An asparagine in a loop of a Holliday junction resolvase from Gammaproteobacteria marks the site where a 72-residue minibinder is modelled to dock. All structures and binding effects here are computed, and none is measured.

Target sequence: MPSELHELLCKKSARWLKKHGFPVSAPNVWGAGSRERVDAIGFRQQCAVLIEVKVSRSDFLSDKRKPERSCGGVGTYRFYVAPEGLLSVSEMPNKWGLIEWNGRSLSMRHGPQGNLWPAFKNASMNGWKEFANEPCETSERSLLYTIARKSLTI

Starting binder: DEEEDDRMLELGDRNPDAARIAANYFFDEFVAAAERGDPSLRRYKRLVKKFLRQSNVIQQDREAVMQYVDSQ

Predicted complex (target, then binder):
């Protein structure tokens, strides 16, 4: 279902990423080399954060059944964004966080507790490695190119 | 080069978020240089420390970075 809420949360997630130190952030990005559209992604030079927005439990459960990509995925740090109460921390896949929408703002329910956001190669520091994923750099490059191209053609 | 470094430090002094991003960038470069024995290691170490001090990186992360950098 289209959800004005889903689209709202994609946009709010991109803004959340910019506020948290990822100046190249966008909602609804589709890369040529990516197998799927991402709901929001934020980049800095050597680190990306992926957001997947879920506004229904059925959509969330559907994702859990899909096999993993051979290249891994995009984003060193990965979060579900959902309305408060829709998802629980215990349901989060290994190394995924949860950001909740309370009707007014986004806040982290589950995730790293610092603000450094080290790149994957440096993520062994306390509190970060539990949430760090090895990214598919090829897929990230494709998404970054899409963002850059849209910025230049307009 | 030193002129670019000085310009970045001037920008970081006015913007703690930009300083945090720069600290992270030079921390990534420091780690790679240490693994490789790159002669730029001392430059990256200096820049990490300076940007970290200008930044809004929280104490826990700041201490972890400083411990690692000082141990290399």
């Amino acid at each position: 279902m289209p959800s004005e809420l889903h689209e709202l949360l994609c946009k709010k997630s991109a803004r959340w990423l910019k506020k948290h130190g990822f100046p190249v952030s966008a909602p609804n990005v589709w890369g040529a080399g990516s197998r799927e559209r991402v709901d929001a992604i934020g980049f800095r030079q050597q680190c990306a954060v992926l957001i997947e927005v879920k506004v229904s439990r059925s959509d969330f459960l559907s994702d859990k059944r899909k096999p993993e990509r051979s290249c891994g995925g995009v984003g060193t740090y990965r979060f579900y964004v959902a309305p408060e109460g829709l998802l629980s921390v215990s349901e989060m896949p290994n190394k995924w966080g949860l950001i909740e929408w309370n009707g007014r703002s986004l806040s982290m329910r589950h995730g790293p507790q610092g603000n450094l956001w080290p790149a994957f190669k440096n993520a062994s520091m306390n509190g970060w490695k539990e949430f760090a994923n090895e990214p598919c750099e090829t897929s990230e490059r494709s998404l970054l190119y899409t963002i850059a191209r849209k910025s230049l053609t307009i | 080069d030193e002129e670019e470094d000085d310009r970045m430090l001037e920008l970081g002094d006015r913007n703690p978020d930009a300083a945090r991003i720069a600290a992270n960038y030079f921390f990534d470069e420091f780690v790679a240089a240490a693994e490789r024995g790159d002669p730029s290691l001392r430059r990256y170490k200096r820049l990490v420390k300076k940007f970290l001090r200008q930044s809004n990186v929280i104490q826990q992360d700041r201490e972890a970075v400083m411990q690692y950098v000082d141990s290399q």

That asparagine is the target's N115. The binder's N56 and I58, both in a loop, hydrogen-bond to it through their backbones. From helix 4, the binder's D61 hydrogen-bonds to the target's N115, L116 and W128, while helix 2 meets target residues including R44, Q45, Q46 and N122.

Each candidate is compared with its parent, the best design so far. Substitutions always refer to the binder.

## Candidate 1

I58N ranks about level with the parent, which is kept. The loop loses isoleucine's contact with the target's G114 but retains its hydrogen bond to N115, a main-chain bond that needs no particular side chain.

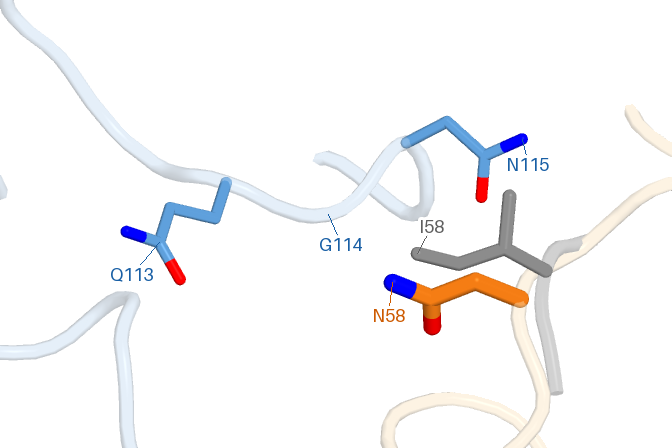
I58N beside the target's Q113, G114 and N115, with the old side chain gray, the new one orange and target residues blue. Throughout, dashed lines are the polar contacts of just the one model drawn; the text goes by what most predictions agree on, which may be fewer bonds.

## Candidate 2

N24Y+D61Q ranks lower and is dropped. In the parent, N24 on helix 2 touches the target's R44 and hydrogen-bonds to the L116 backbone, which D61 also engages. A bulky ring or a longer, uncharged amide could disturb this network, but the candidate cannot be placed reliably enough to tell.

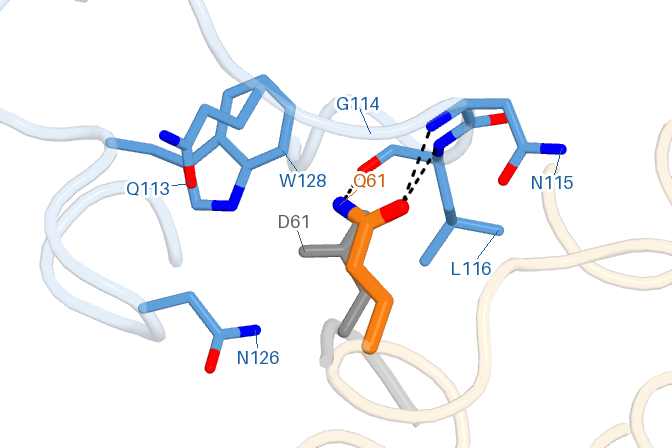
D61Q with the target's N115, L116 and W128.

## Candidate 3

With R20L+N24L+F27K, predicted binding is far weaker, and the parent stays. Leucine side chains cannot supply the hydrogen bonds that R20 and N24 make to the target's H20 and L116 backbones. Lysine also puts a charge where F27 rests against the target's N122 and M125. Any of these helix 2 changes could be responsible, and the new binding geometry is uncertain.

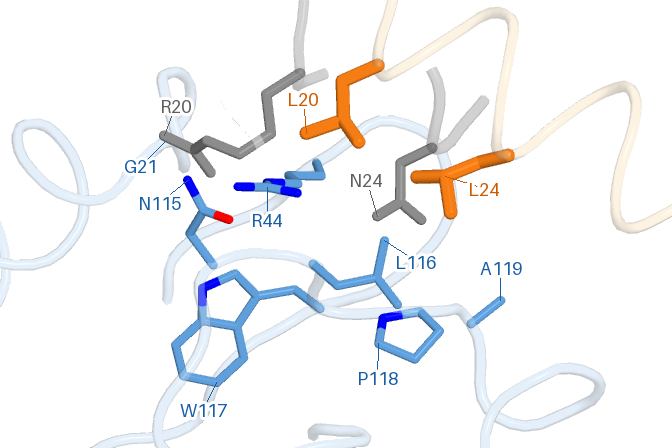
N24L and R20L near the target's G21, R44, N115 and L116.

## Candidate 4

I21M+N24Q outperforms the parent in silico and replaces it. On helix 2, methionine settles against the target's G21, which isoleucine only grazes, and glutamine preserves asparagine's contacts with R44 and L116. Elsewhere, the binder's R20 and Q60 gain hydrogen bonds to the target backbone at K19 and N126, respectively. Slightly longer reach may improve the fit, though neither substitution can be credited alone.

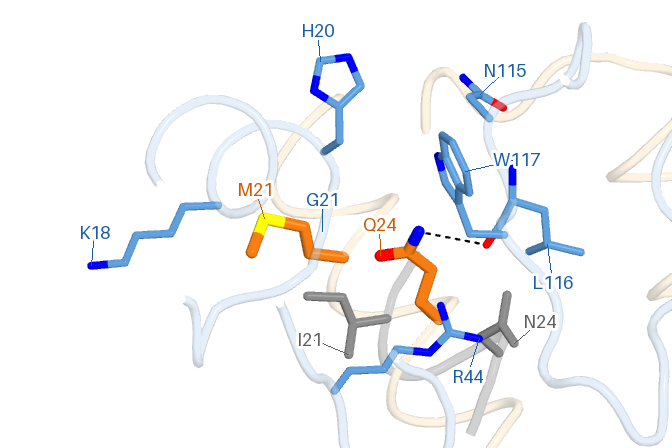
N24Q and I21M with the target's G21, R44 and L116.

## Candidate 5

Y25M+E29Q+Y68V scores far below the parent and is discarded. In the parent's helix 2, Y25 lies against the target's Q45 and E29 brushes it, while Y68 on helix 4 skims N122. Losing two aromatic rings might weaken the interface or the binder's own fold, but there is no dependable model of the new complex.

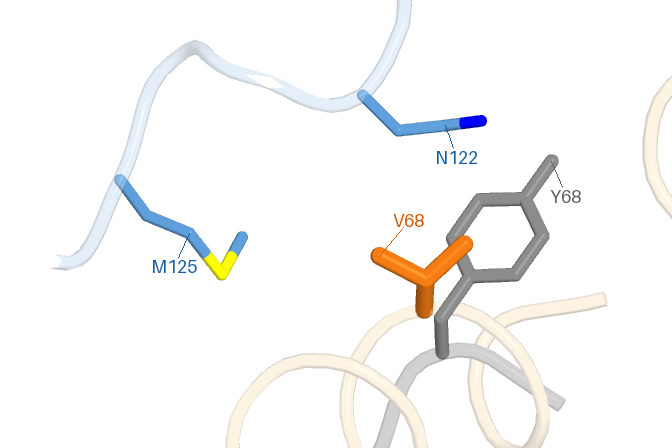
Y68V near the target's N122 and M125.

## Candidate 6

Q60T leaves predicted binding essentially unchanged and is not adopted. The shorter threonine on helix 4 gives up glutamine's hydrogen bond to the target's N126 backbone, which suggests that this bond contributes little.

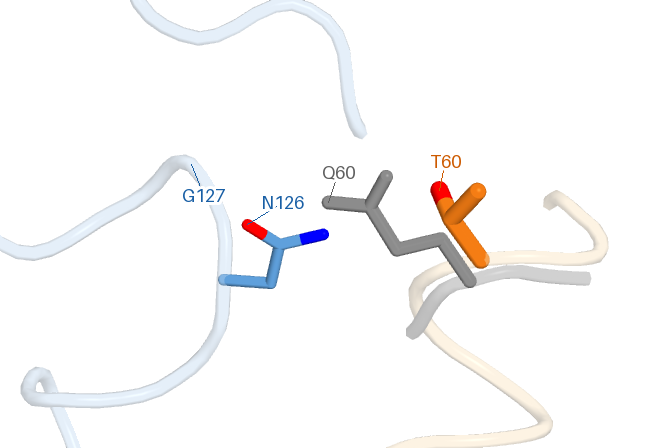
Q60T beside the target's N126 and G127.

## Candidate 7

I58N, now on the parent carrying I21M+N24Q, ranks higher and is carried forward. Again the loop loses contact with the target's G114 and keeps its main-chain bond to N115. This time, the binder's E4 gains a hydrogen bond to the target's Q45, and M21 gains contact with P23. The local contacts do not explain the gain, so the substitution's value may depend on the surrounding sequence.

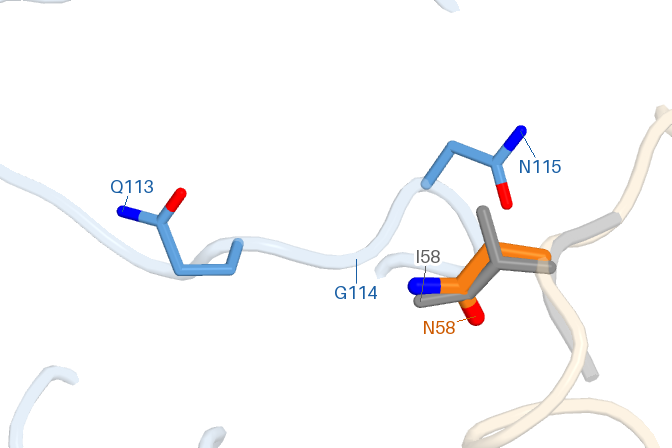
I58N with the target's Q113, G114 and N115.

## Candidate 8

Predicted binding is stronger with A32L+N56D+E63R, which becomes the parent. Leucine on helix 2 reaches the target's Q46, where alanine has no lasting contact. D56 keeps the loop's main-chain bond to N115, position 63 on helix 4 stays off the target, and the binder's M21 loses contact with P23. The leucine is a plausible contributor, although the changes in charge may also matter.

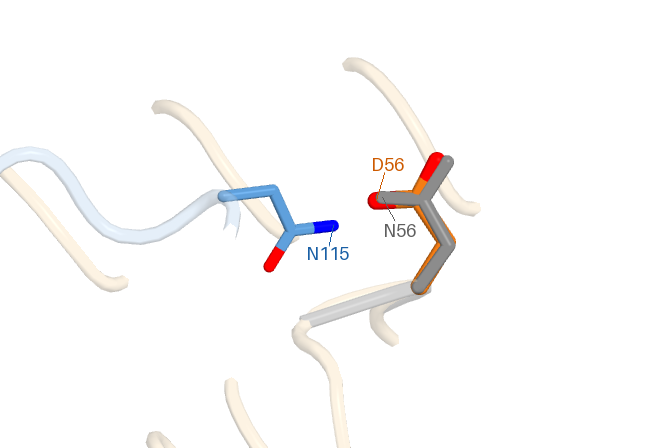
N56D beside the target's N115.

## Candidate 9

E10R scores on a par with the parent and is set aside. Neither side chain at this helix 1 position holds a contact with the target, which probably explains why reversing the charge matters so little.

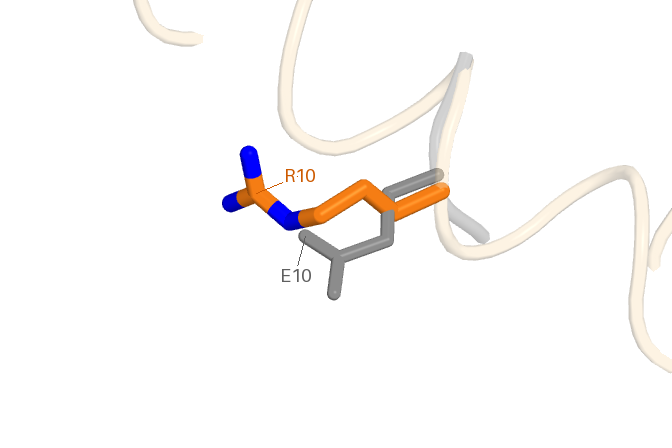
E10R, with no target residue close enough to be drawn.

## Candidate 10

D56Q underperforms by a wide margin in silico and is rejected. The main-chain bond to the target's N115 survives, and the binder's N58 gains contact with G114, while E4 loses its bond to Q45. These shifts hardly explain so large a drop. Aspartate and asparagine often stabilize turns, so their shorter side chains may shape this loop better than glutamine does.

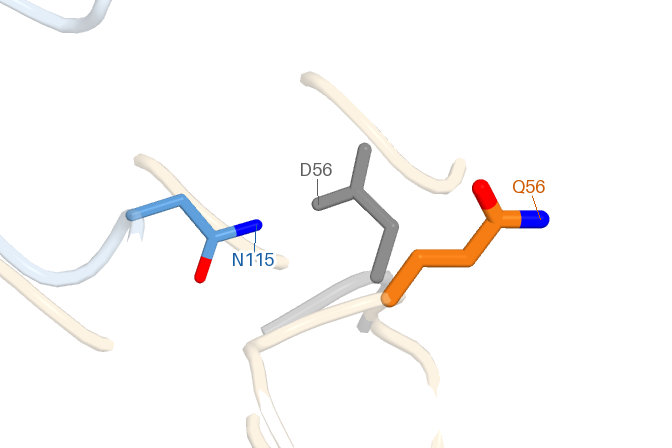
D56Q beside the target's N115.

## Candidate 11

F27Y+N58Q+V65M ranks far lower, so the parent stands. Tyrosine hydrogen-bonds to the target's N122 but loses the contacts that phenylalanine has in this parent with L116 and M125. Q58 adds contact with the target's G114 and N115, and M65 on helix 4 still touches L116.

The binder's Q24 and E29 gain hydrogen bonds, though Q24 no longer nestles against L116 and E4 releases Q45. The new polar contacts may be poor compensation for lost nonpolar ones, but no single substitution can be blamed.

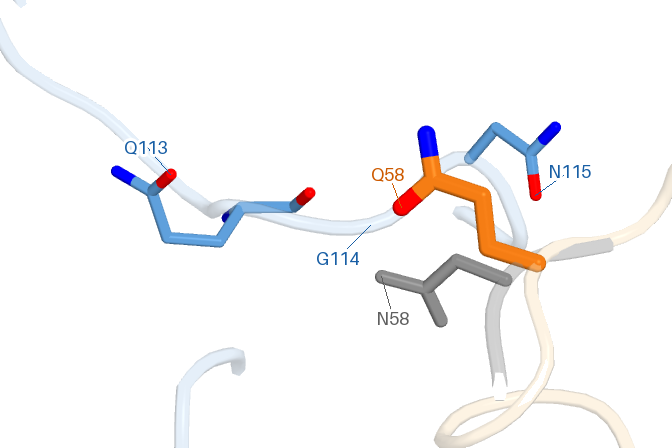
N58Q with the target's Q113, G114 and N115.

## Candidate 12

M8Y+V65A performs much like the parent in silico and is not retained. Position 8 on helix 1 swaps a glancing contact with the target's Q45 for one with P23, and alanine only brushes the L116 that valine presses against. The binder's Q24 gains hydrogen bonds to the target backbone, M21 shifts from G21 to K19, and E4 and Y25 lose Q45. These gains and losses may roughly cancel.

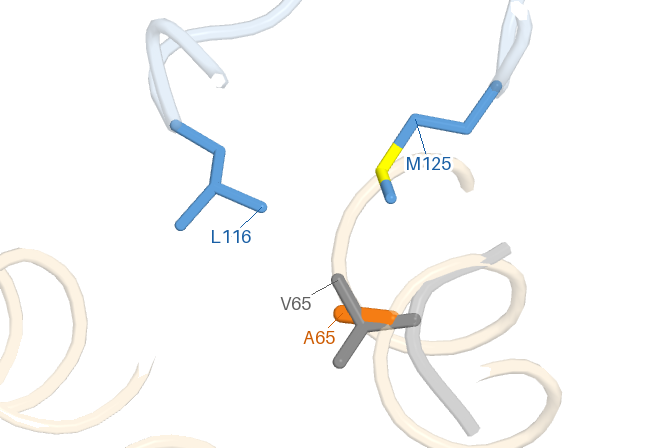
V65A near the target's L116 and M125.

## Candidate 13

A18G makes no appreciable difference to the ranking, and the parent remains. Glycine tends to destabilize helices, but this helix 2 position, which has no persistent target contact either way, appears to tolerate it.

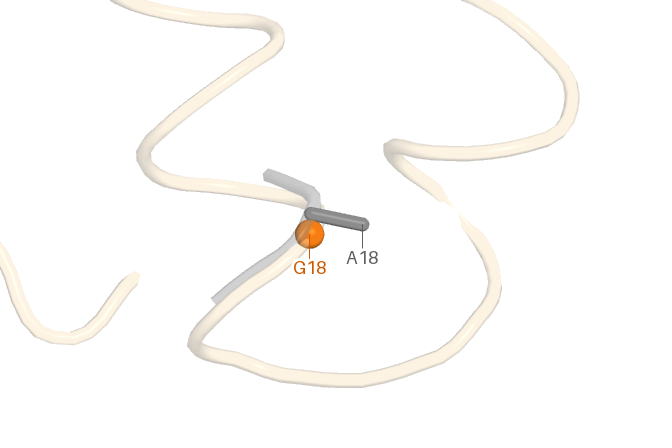
A18G, with no target residue near enough to show.

## Candidate 14

With A34I, predicted binding stays about the same, as does the choice of parent. Isoleucine adds nonpolar bulk to helix 2 but, like alanine, finds no stable partner on the target.

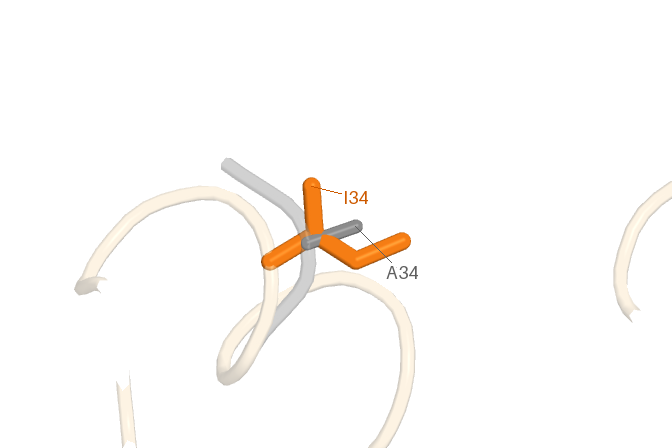
A34I, with no target residue within drawing range.

## Candidate 15

L32K scores far below the parent and is discarded. Leucine's close contact with the target's Q46 dwindles to a graze, and the binder's E4 loses its bond to Q45. Since earlier parents manage with alanine here, lost contact may be only part of the cost: a positive charge near the target's K121 could also be unfavorable.

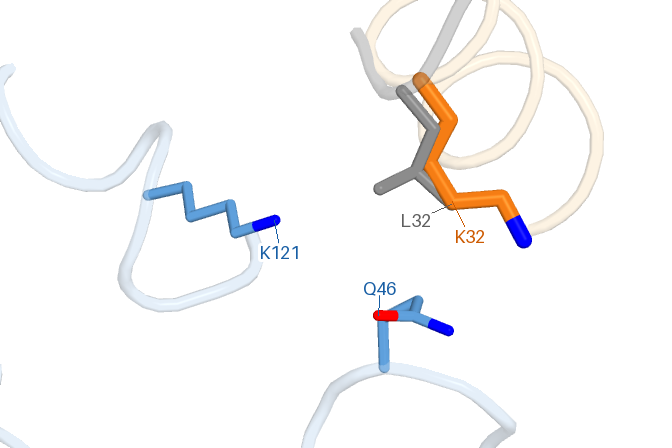
L32K with the target's Q46 and K121.

## Candidate 16

Predicted binding is weaker for E35A+R36S+Q59E, which is dropped. Alanine removes the salt bridge from E35 on helix 2 to the target's K121. Positions 36 and 59 have no sustained target contact before or after, making the lost bridge the likeliest cause, though it is not tested alone.

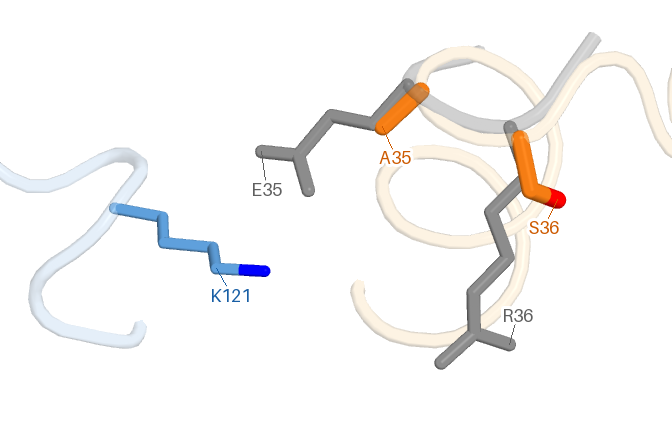
E35A and R36S near the target's K121.

## Candidate 17

L32R+N58Q+V65R ranks far lower and is not kept. Arginines replace nonpolar side chains that meet the target's Q46 and L116, and the loop residue bonded to N115 grows longer. The result echoes L32K, but three simultaneous changes and an uncertain docking leave the cause open.

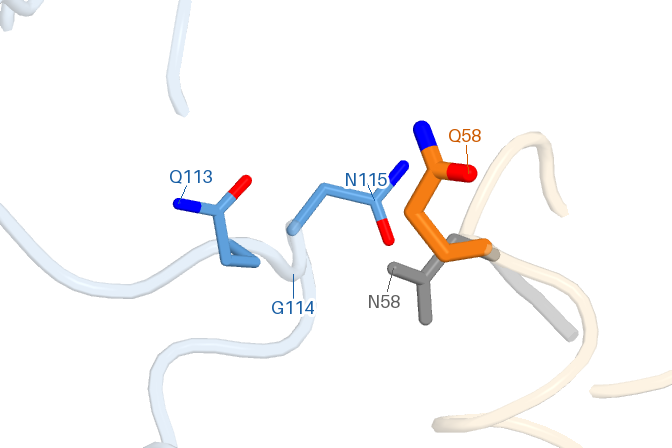
N58Q, laid onto the parent's pose, with the target's Q113, G114 and N115.

## Candidate 18

R20Q+V57N falls far short of the parent in silico and is rejected. In the parent, R20 lies against the target's N115, and V57 in the loop touches it lightly. Arginine's length or charge may matter, as may valine's effect on loop shape, but no trustworthy arrangement emerges to distinguish them.

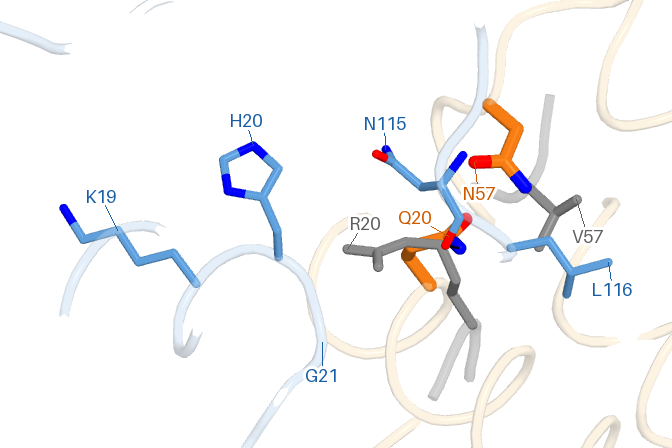
R20Q and V57N near the target's H20, N115 and L116.

## The resulting design

The best design is candidate 8, carrying I21M+N24Q+A32L+N56D+I58N+E63R. It ranks far above the start, and its interface is predicted with confidence.

Final binder: DEEEDDRMLELGDRNPDAARMAAQYFFDEFVLAAERGDPSLRRYKRLVKKFLRQSDVNQQDRRAVMQYVDSQ

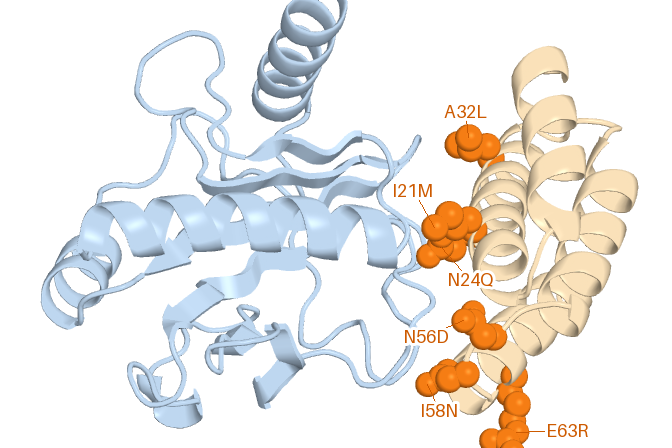
The final complex, with the target pale blue, the binder pale orange and side chains that differ from the start as orange spheres.

Around the target's N115 and L116, the predictions favor a binder that satisfies the loop's hydrogen-bonding groups. That means glutamine at binder position 24, aspartate at 61, and short polar residues at 56 and 58, whose backbones bond to N115, with R20 alongside.

Along helix 2, they favor methionine at 21 against the target's G21, tyrosine at 25 against Q45, and phenylalanine at 27 against L116, N122 and M125. Leucine at 32 covers Q46, and acidic residues at 28 and 35 pair with R44 and K121. Most of these preferences rest on combined substitutions or modelled contacts alone.

The clearest things to avoid, each tested singly, are glutamine at 56 and lysine at 32. Grouped results also caution against leucine or tyrosine at 24, a polar group on 27 and arginine at 65. Binder positions 10, 18, 34 and 60 accept the substitutions tried with little change in predicted binding.